The target is the putative Se/S carrier protein-like domain-containing protein from Bacillota.

Target sequence: MCFYVSSVTNAMRGKAVLEQNRICSYISRSTDDTIKNGCGYCLLVTSDFEKAEALLRSVGIRIRGSKQMNDAL

Starting antibody Fv, with heavy chain (HC) and light chain (LC) each numbered sequentially: VH: QVQLQQSGPELVRPGVSVKISCKGSGYTFTSYDMHWVKQSHAESLEWIGVIFPLFDLTNYNQKFKDKATMTVDISSSTAYLELARLTSEDSAIYYCARAGENQDYIAYWGQGTLVTVSS VL: DIVMTQTPKFLLVSAGDKVTITCKASQSISDQLTWYQQKPGQSPKLLIYYASTRAAGVPDRFTGSGYGTDFTFTISTVQAEDLAVYFCQQSLDFPGTFGGGTKVEIK

Predicted starting complex, target first:
């Protein structure tokens, strides 16, 4: 699942809080023009999506939206 | 009430180092990121970097990565900026500044620390 | 680095005039633009964040607008106490770059 965040600062904070709680995540630049928040960052989370969202909000991260990534290849 | 109290002015000779302190009060120190900003002139603000006290992580403007070192002491709610091998170009006001709600912007600024490098 | 081009550099206006300041980003920053006011001898003060949201206690005469690359800051009816340097800053990417500043003086 991709959590869209508004800044590189929030992407770094998000990755850090998830790692402290043993949740794997990756940061990528969002350039998808068809998504409401097309310019910004995606915090890609591979498991524990509800726990991950709660952790991100607990450290003050503004989540602009989310997208389920279809079919983990 | 959020307050950022910086250490006093520094008058130093070229080649030495200086360490500026910034004590945060009126909030939970580890809950917010701390930024450092240099003001060389009335119309010149430069971002030095950010430190994440909760995670002990830093990110530096590449321009300052060999000049500046940011640290924190969580037990005293104090952030530090160390400036190495000072030259006259380092003469400026240095601000600590706390992130706002959702961490996407700077909201609170310290009073500034004047560093003067004399020849 | 994202370059923030702020214009004009200087304004000399009369009390009651409208002030318009612009910041242009070298690439899209969405709504991640903040405006600060720095009065003589003071630290910068937050006025507007997320391009258009006024910080608490900031008078209604201060407004901001824009999204993407082009941002505008307006003082609708300037007052003598508004004499300051105004800065924009982008916070999408590191380094969080500032505009070059606009000095506003009142006749």
């Amino acid at each position: 699942m991709c959590f869209y965040v508004s800044s590189v600062t929030n992407a770094m904070r998000g990755k850090a809080v998830l790692e402290q709680n043993r949740i794997c995540s990756y940061i990528s630049r969002s350039t998808d023009d068809t998504i409401k928040n097309g310019c910004g960052y995606c915090l890609l989370v591979t498991s524990d999506f509800e726990k991950a969202e709660a952790l991100l909000r607990s450290v003050g991260i503004r989540i602009r939206g989310s997208k389920q990534m279809n079919d983990a290849l | 009430q959020v307050q950022l109290q910086q250490s006093g002015p520094e008058l130093v000779r070229p080649g030495v180092s200086v360490k500026i302190s910034c004590k945060g009060s009126g909030y939970t120190f580890t809950s917010y990121d701390m930024h450092w900003v240099k003001q060389s002139h009335a119309e010149s603000l430069e971002w030095i970097g950010v430190i994440f006290p909760l995670f002990d992580l830093t990110n530096y403007n590449q321009k300052f990565k060999d000049k500046a070192t940011m640290t924190v002491d969580i037990s005293s709610s104090t952030a530090y900026l160390e400036l190495a091998r000072l030259t006259s170009e380092d003469s400026a006001i240095y601000y600590c500044a706390r992130a706002g709600e959702n961490q996407d912007y700077i909201a609170y600024w310290g009073q500034g620390t004047l560093v003067t490098v004399s020849s | 680095d994202i370059v923030m081009t702020q214009t004009p550099k200087f304004l000399l206006v009369s009390a009651g005039d409208k002030v318009t300041i612009t910041c242009k980003a070298s690439q899209s920053i969405s709504d991640q633009l903040t405006w600060y006011q720095q009065k003589p001898g003071q630290s910068p003060k937050l006025l507007i964040y997320y391009a258009s949201t006024r910080a608490a206690g900031v008078p209604d005469r201060f407004t901001g607008s824009g999204y993407g690359t082009d941002f505008t800051f307006t003082i609708s009816t300037v007052q003598a106490e508004d004499l300051a340097v105004y800065f924009c800053q982008q916070s999408l990417d590191f380094p969080g770059t500032f505009g070059g500043g606009t000095k506003v003086e009142i006749k």

All structures and binding outcomes here are computed predictions, not measurements.

## Candidate 1: LC I29P

LC Ile29, in CDR-L1, has no steady contact with the target. Is the I29P variant predicted to improve on the starting antibody, which serves as the working design?

Prediction: No, the two are roughly equal. Proline makes no steady contact either, and the loop appears to tolerate its more rigid backbone. The mutation is not kept.

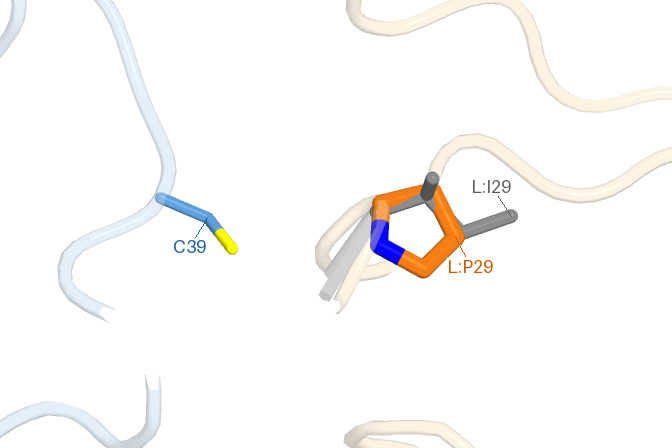
LC I29P near target Cys39, with the old side chain gray, the new one orange and the target blue. Throughout, dashed lines are the polar contacts of just the one model drawn; the text goes by what most predictions agree on, which may be fewer bonds.

## Candidate 2: LC L92W

LC Leu92, in CDR-L3, forms a backbone-to-backbone hydrogen bond with target Val8. Consider L92W. Does it raise, lower or preserve predicted binding?

Prediction: It lowers it sharply, and leucine stays. The variant cannot be placed reliably on the target, so its contacts are unknown. The bulky indole ring may not fit where the two backbones approach so closely.

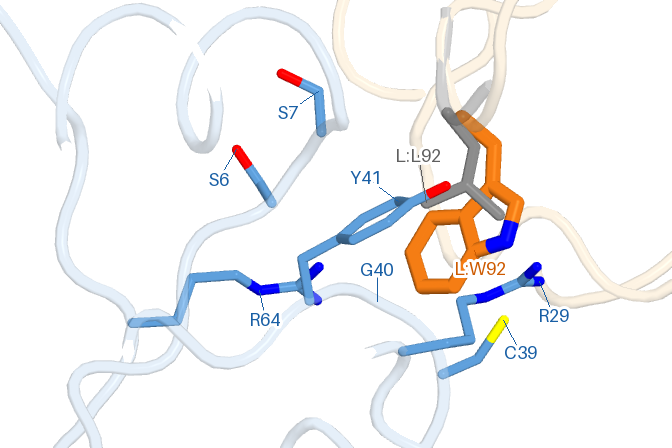
LC L92W laid onto the working design's pose, with target Ser6, Ser7, Arg29, Cys39 and Tyr41.

## Candidate 3: HC D104T

HC Asp104, in CDR-H3, hydrogen-bonds to target Ser6, Ser7 and Asn10. Would you rate D104T as positive, negative or null for predicted affinity?

Prediction: Negative, most likely. Threonine merely rests against target Ser7, while target Arg62 loses its contacts with LC Asp31 and LC Tyr50. A neutral, branched side chain probably cannot reproduce aspartate's fit to this polar patch. Aspartate is retained.

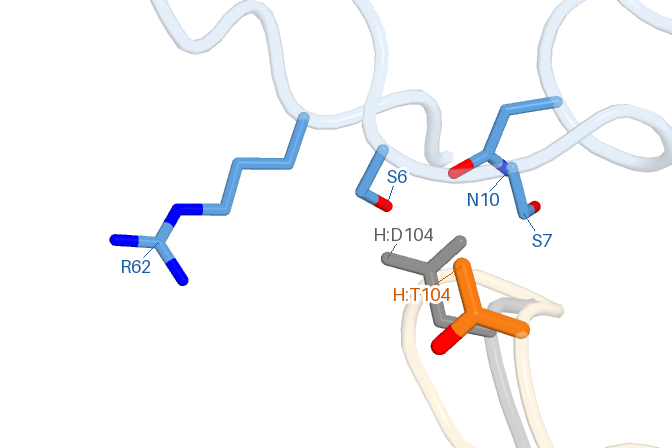
HC D104T with target Ser6, Ser7, Asn10 and Arg62.

## Candidate 4: HC D104T, LC Q32S, LC Y50Q

HC D104T now comes with two further mutations. LC Gln32 (CDR-L1) lies against target Ser6, and LC Tyr50 (CDR-L2) against target Arg62. Do D104T, Q32S and Y50Q together do anything to modelled binding?

Prediction: Yes, they weaken it greatly, and none is kept. No dependable pose emerges. Shrinking two more contacting side chains may compound the loss of aspartate, but their separate effects are unknown.

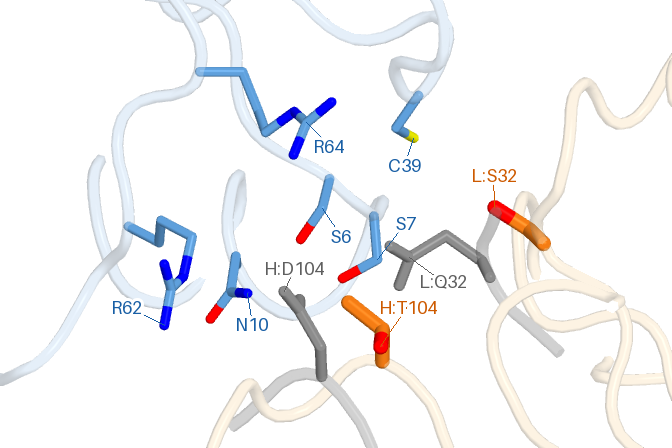
HC D104T and LC Q32S with target Ser6, Ser7, Asn10, Cys39, Arg62 and Arg64.

## Candidate 5: HC D104E

D104E keeps the carboxylate that HC Asp104 offers to target Ser6, Ser7 and Asn10, on a side chain one carbon longer. Is this variant expected to improve on the working design?

Prediction: No, it is a step backward. Glutamate bonds to the same three residues and also presses against target Ser7 and Asn10, so the contacts do not explain the decline. The extra length may cost something in strain or lost flexibility. Aspartate stays.

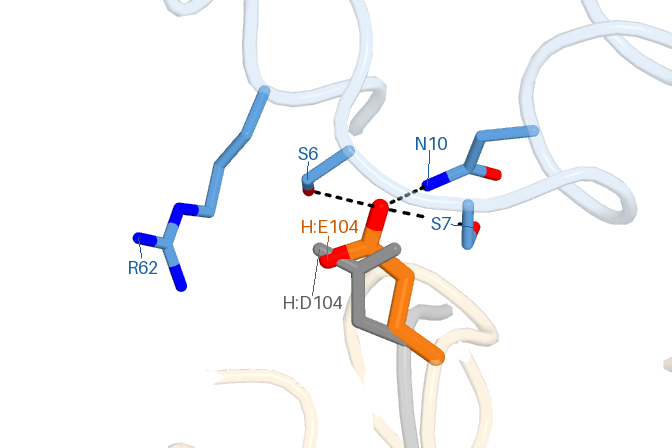
HC D104E with target Ser6, Ser7, Asn10 and Arg62.

## Candidate 6: LC D93A

LC Asp93, in CDR-L3, forms a salt bridge with target Arg29 and both touches and hydrogen-bonds to target Tyr41. Does D93A raise, lower or preserve computed binding?

Prediction: It lowers it. Alanine only grazes target Val8 and Tyr41, and the salt bridge from LC Asp31 to target Arg62 also disappears. LC Leu92 gains a backbone hydrogen bond to target Tyr41, apparently too little to replace the carboxylate's interactions. The mutation is dropped.

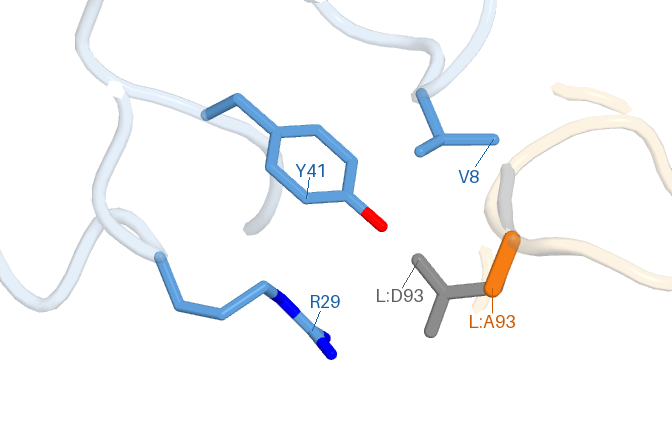
LC D93A with target Val8, Arg29 and Tyr41.

## Candidate 7: HC F52M, Q103N, D104E

HC Phe52 (CDR-H2) sits against target Thr9, Met12 and Arg13. In CDR-H3, HC Gln103 touches target Arg13, and HC Asp104 bonds to target Ser6, Ser7 and Asn10. Is the combination of F52M, Q103N and D104E positive, negative or null for predicted affinity?

Prediction: Null, most likely, and none is carried forward. HC Met52 touches target Met12 and Arg13, HC Asn103 still meets that arginine, and HC Leu54 gains contact with target Val59. HC Glu104 bonds to target Ser6 and Asn10 and pairs with target Arg62, while the LC salt bridges to target Arg62 and Arg29 are lost. Since D104E alone is unfavorable, one or both companions may offset it.

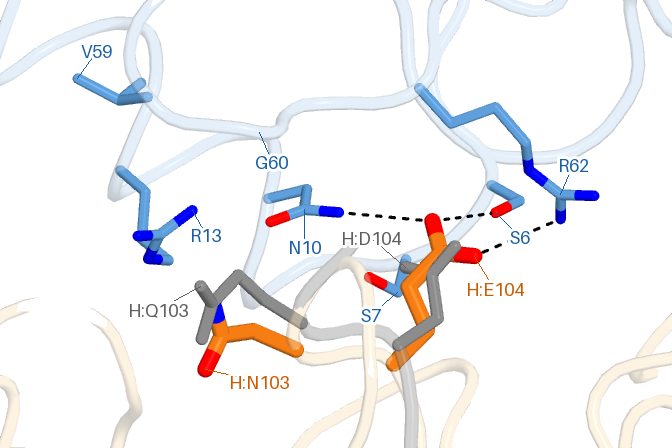
HC D104E and Q103N with target Ser6, Asn10, Arg13, Val59 and Arg62.

## Candidate 8: HC S31N

HC Ser31, in CDR-H1, hydrogen-bonds through its backbone to target Arg13. Does S31N do anything at all to predicted binding?

Prediction: Not really, it is neutral. Asparagine only brushes target Arg13, which suggests that the original bond contributes little. Serine stays.

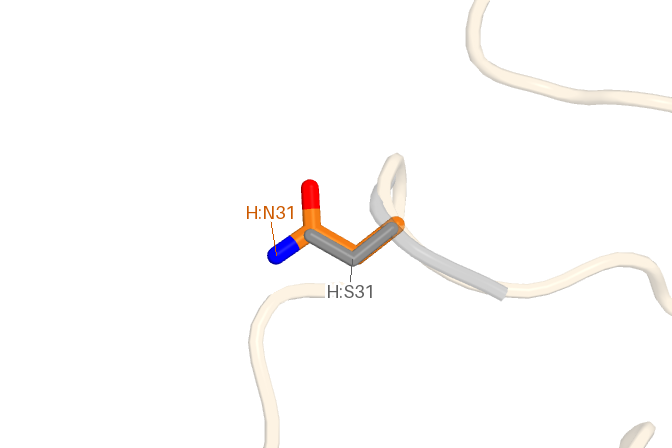
Close-up of HC S31N, with no target residue near enough to be drawn.

## Candidate 9: LC D31W

LC Asp31, in CDR-L1, forms salt bridges with target Arg62 and Arg64. Is the D31W variant predicted to outdo the working design?

Prediction: No, it falls behind and is discarded. Tryptophan leans on target Arg64 but makes neither salt bridge, and LC Tyr50 loses contact with target Arg62. This pair of arginines seems to prefer a negative charge to a large aromatic surface.

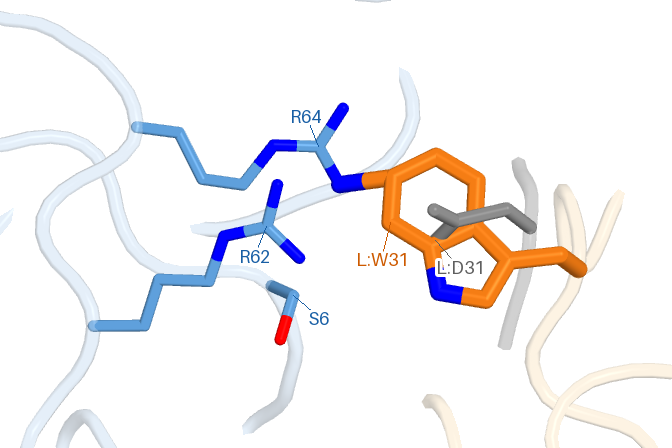
LC D31W with target Ser6, Arg62 and Arg64.

## Candidate 10: LC L92I

Consider L92I, which moves the side-chain branch of LC Leu92 closer to the backbone that bonds with target Val8. Does it raise, lower or preserve modelled binding?

Prediction: It raises it, and L92I joins the working design. Isoleucine keeps the backbone bond and adds contact with target Cys39. HC Asp104 loses its hydrogen bonds to target Ser7 and Asn10, though it now rests against the latter. The gain plausibly comes from a better shape at the same size, without tryptophan's bulk.

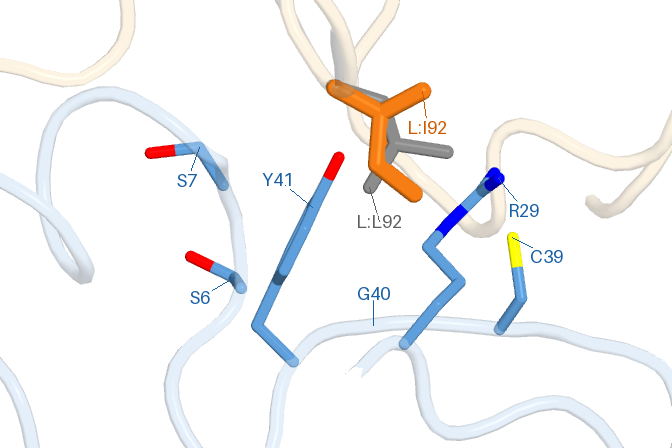
LC L92I with target Ser6, Ser7, Arg29, Cys39, Gly40 and Tyr41.

## Candidate 11: HC F52M

HC Phe52 lies along a target helix, touching its Thr9, Met12 and Arg13. Would you rate F52M alone as positive, negative or null for computed affinity?

Prediction: Positive, most likely, and it is carried forward. Methionine keeps only the contact with target Met12. However, HC Phe55 now reaches target Val59, HC Asn102 bonds to the backbone of target Gly60, and HC Asp104 touches target Ser7. Replacing a rigid ring with a flexible hydrophobic chain may let the neighboring loops settle closer.

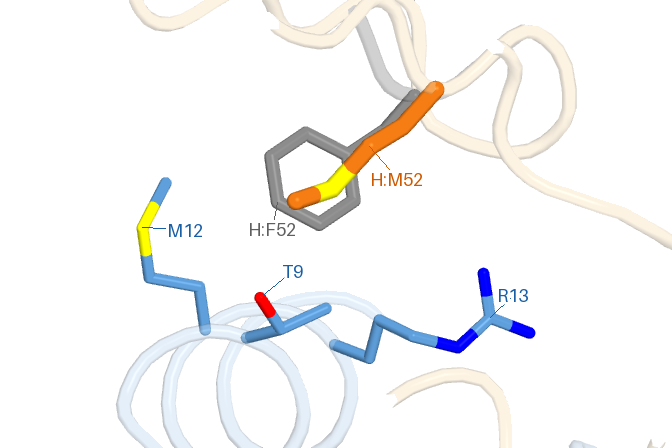
HC F52M with target Thr9, Met12 and Arg13.

## Candidate 12: HC L54F, F55R, N102D

In CDR-H2, HC Leu54 skims target Arg13, Gln20 and Val59, while HC Phe55 covers those three plus target Ala16 and Val17. HC Asn102 (CDR-H3) bonds to target Asn10 and Gly60 and touches target Arg62. Do L54F, F55R and N102D together change predicted binding?

Prediction: Yes, they weaken it severely, and all are dropped. HC Phe54 finds no steady contact, and HC Asp102 retains only its backbone bond to target Asn10. HC Arg55 touches just target Arg13, bringing like charges together, and HC Asp33 loses its salt bridge to that arginine. Repulsion and lost hydrophobic packing are plausible causes, although no single mutation can be blamed.

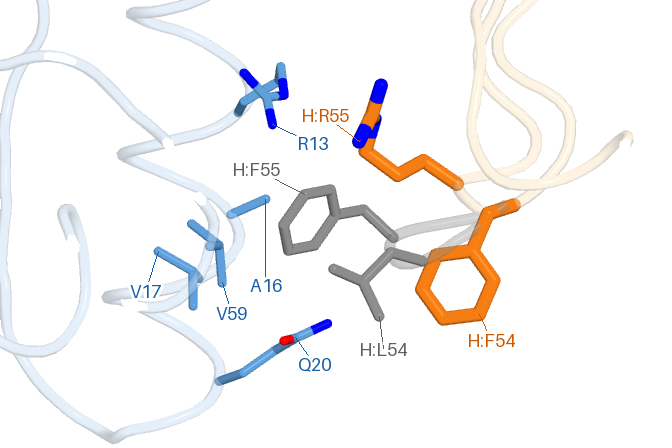
HC F55R and L54F with target Arg13, Ala16, Val17, Gln20 and Val59.

## Candidate 13: LC F94H

LC Phe94, in CDR-L3, nestles against target Val8, Thr9 and Met12. Is the F94H variant predicted to be an improvement on the working design?

Prediction: No, it is about equal and is not adopted here. Histidine still touches target Val8 and Thr9 and adds a hydrogen bond to the threonine. HC Asn59 picks up contact with target Met12, while HC Asn102 loses its bond to target Gly60 and HC Asp104 loses some packing. Gains and losses appear to cancel.

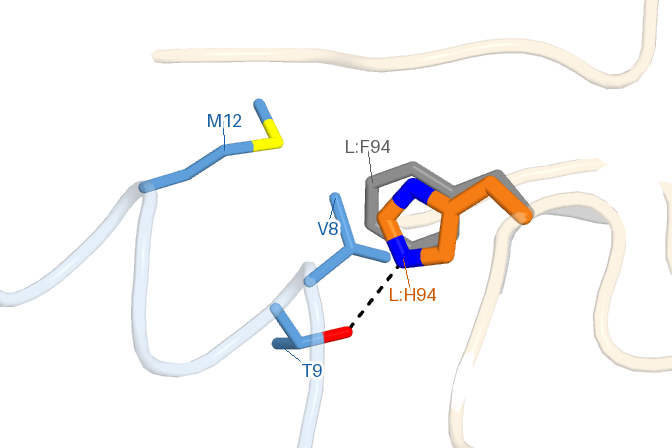
LC F94H with target Val8, Thr9 and Met12.

## Candidate 14: HC Q103R, LC I92S, LC F94L

HC Gln103 touches target Arg13, LC Ile92 shares a backbone bond with target Val8, and LC Phe94 contacts target Val8, Thr9 and Met12. Do Q103R, I92S and F94L together raise, lower or preserve expected binding?

Prediction: They lower it, leaving the working design unchanged. HC Arg103 bonds to the backbone of target Val59 but sets a positive charge against target Arg13. LC Ser92 keeps the backbone bond, LC Leu94 reaches only target Val8, and HC Phe55 parts from target Val59. Charge repulsion and thinner packing could both contribute.

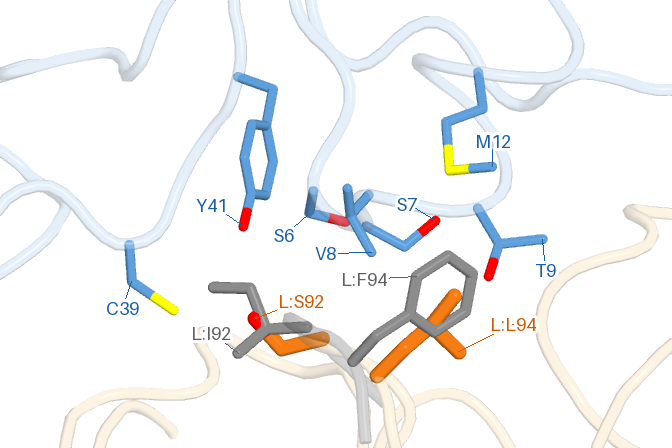
LC I92S and F94L with target Val8, Thr9, Met12, Cys39 and Tyr41.

## Candidate 15: HC Q103H, LC S30G, LC F94H

HC Gln103 rests on target Arg13, and LC Phe94 on target Val8, Thr9 and Met12. LC Ser30 (CDR-L1) only grazes target Ser6 and Cys39. Is the combination of Q103H, S30G and F94H positive, negative or null for predicted affinity?

Prediction: Positive, most likely, and all three enter the working design. HC His103 touches target Arg13 and Gly60 and hydrogen-bonds to that arginine and the backbone of target Val59. LC His94 bonds to target Thr9, LC Gly30 scarcely meets target Cys39, and LC Ser28 gains a backbone bond to target Arg29. HC Asn102 again loses its bond to target Gly60.

Because F94H alone is neutral, the benefit may come from the new bonds of HC His103, from glycine freeing CDR-L1, or from the combination.

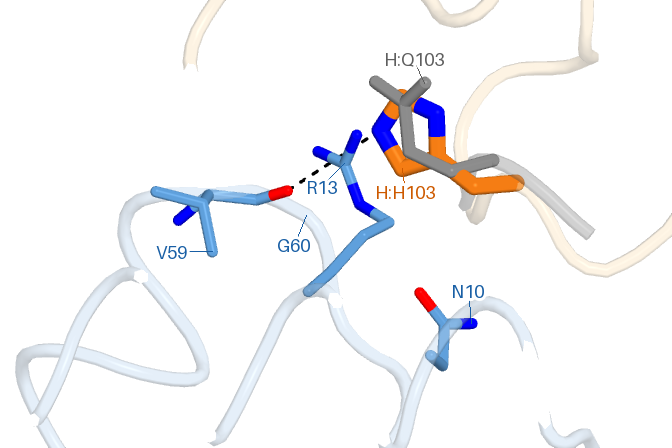
HC Q103H with target Asn10, Arg13, Val59 and Gly60.

## Candidate 16: LC S28N

LC Ser28, in CDR-L1, now bonds through its backbone to target Arg29. Does S28N have any effect on modelled binding?

Prediction: Not really, it is neutral, and serine stays. Asparagine keeps the bond, which probably depends little on the side chain, and touches target Cys39. HC Asn102 regains its bond to target Gly60 and LC Tyr67 meets target Asn37, but these additions bring no clear benefit.

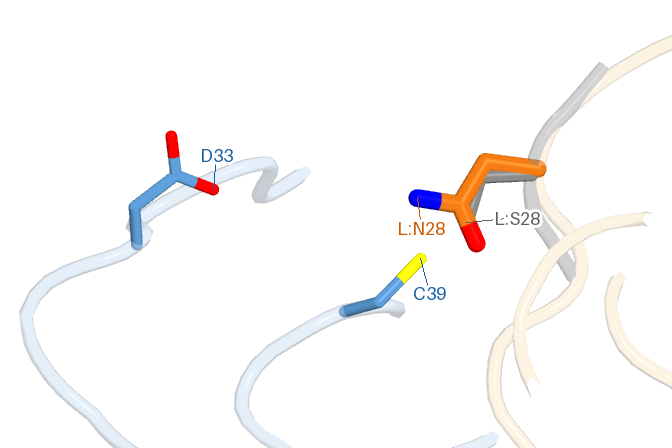
LC S28N with target Asp33 and Cys39.

## What the predictions favor

The best design carries HC F52M and Q103H with LC S30G, L92I and F94H. It is predicted to bind far better than the starting antibody, and its interface is modelled with confidence.

Final sequence: VH: QVQLQQSGPELVRPGVSVKISCKGSGYTFTSYDMHWVKQSHAESLEWIGVIMPLFDLTNYNQKFKDKATMTVDISSSTAYLELARLTSEDSAIYYCARAGENHDYIAYWGQGTLVTVSS VL: DIVMTQTPKFLLVSAGDKVTITCKASQSIGDQLTWYQQKPGQSPKLLIYYASTRAAGVPDRFTGSGYGTDFTFTISTVQAEDLAVYFCQQSIDHPGTFGGGTKVEIK

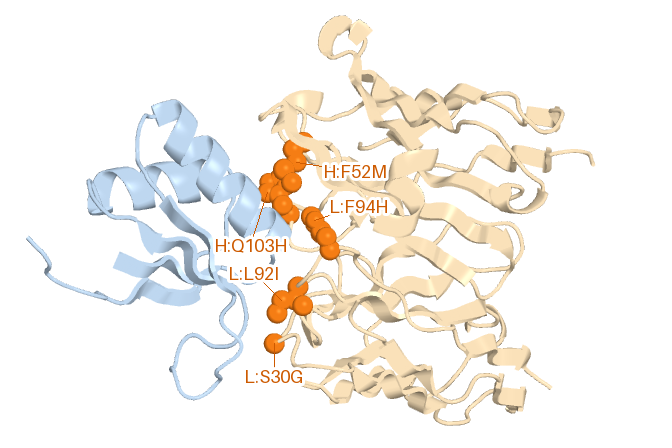
The whole final complex, with the target pale blue, the binder pale orange and side chains that differ from the start as orange spheres.

The predictions favor acidic partners for the target's arginines: HC Asp33 for Arg13, LC Asp93 for Arg29, and LC Asp31 for Arg62 and Arg64. At HC position 104, aspartate suits the polar patch around target Ser7 and Asn10 better than threonine or glutamate.

Along the target helix, they favor hydrophobic packing, with flexible HC Met52 on target Met12 and HC Phe55 spanning target Arg13, Ala16, Val17 and Gln20. LC position 92 bonds through its backbone to target Val8 and does best with isoleucine among the residues tried. Histidine fits HC position 103 as part of a favorable combination, and LC position 94 accepts either phenylalanine or histidine.

They disfavor removing the carboxylates at LC positions 31 and 93 or placing tryptophan at LC position 92. Arginine beside target Arg13 also looks best avoided, although that evidence comes only from combined mutations.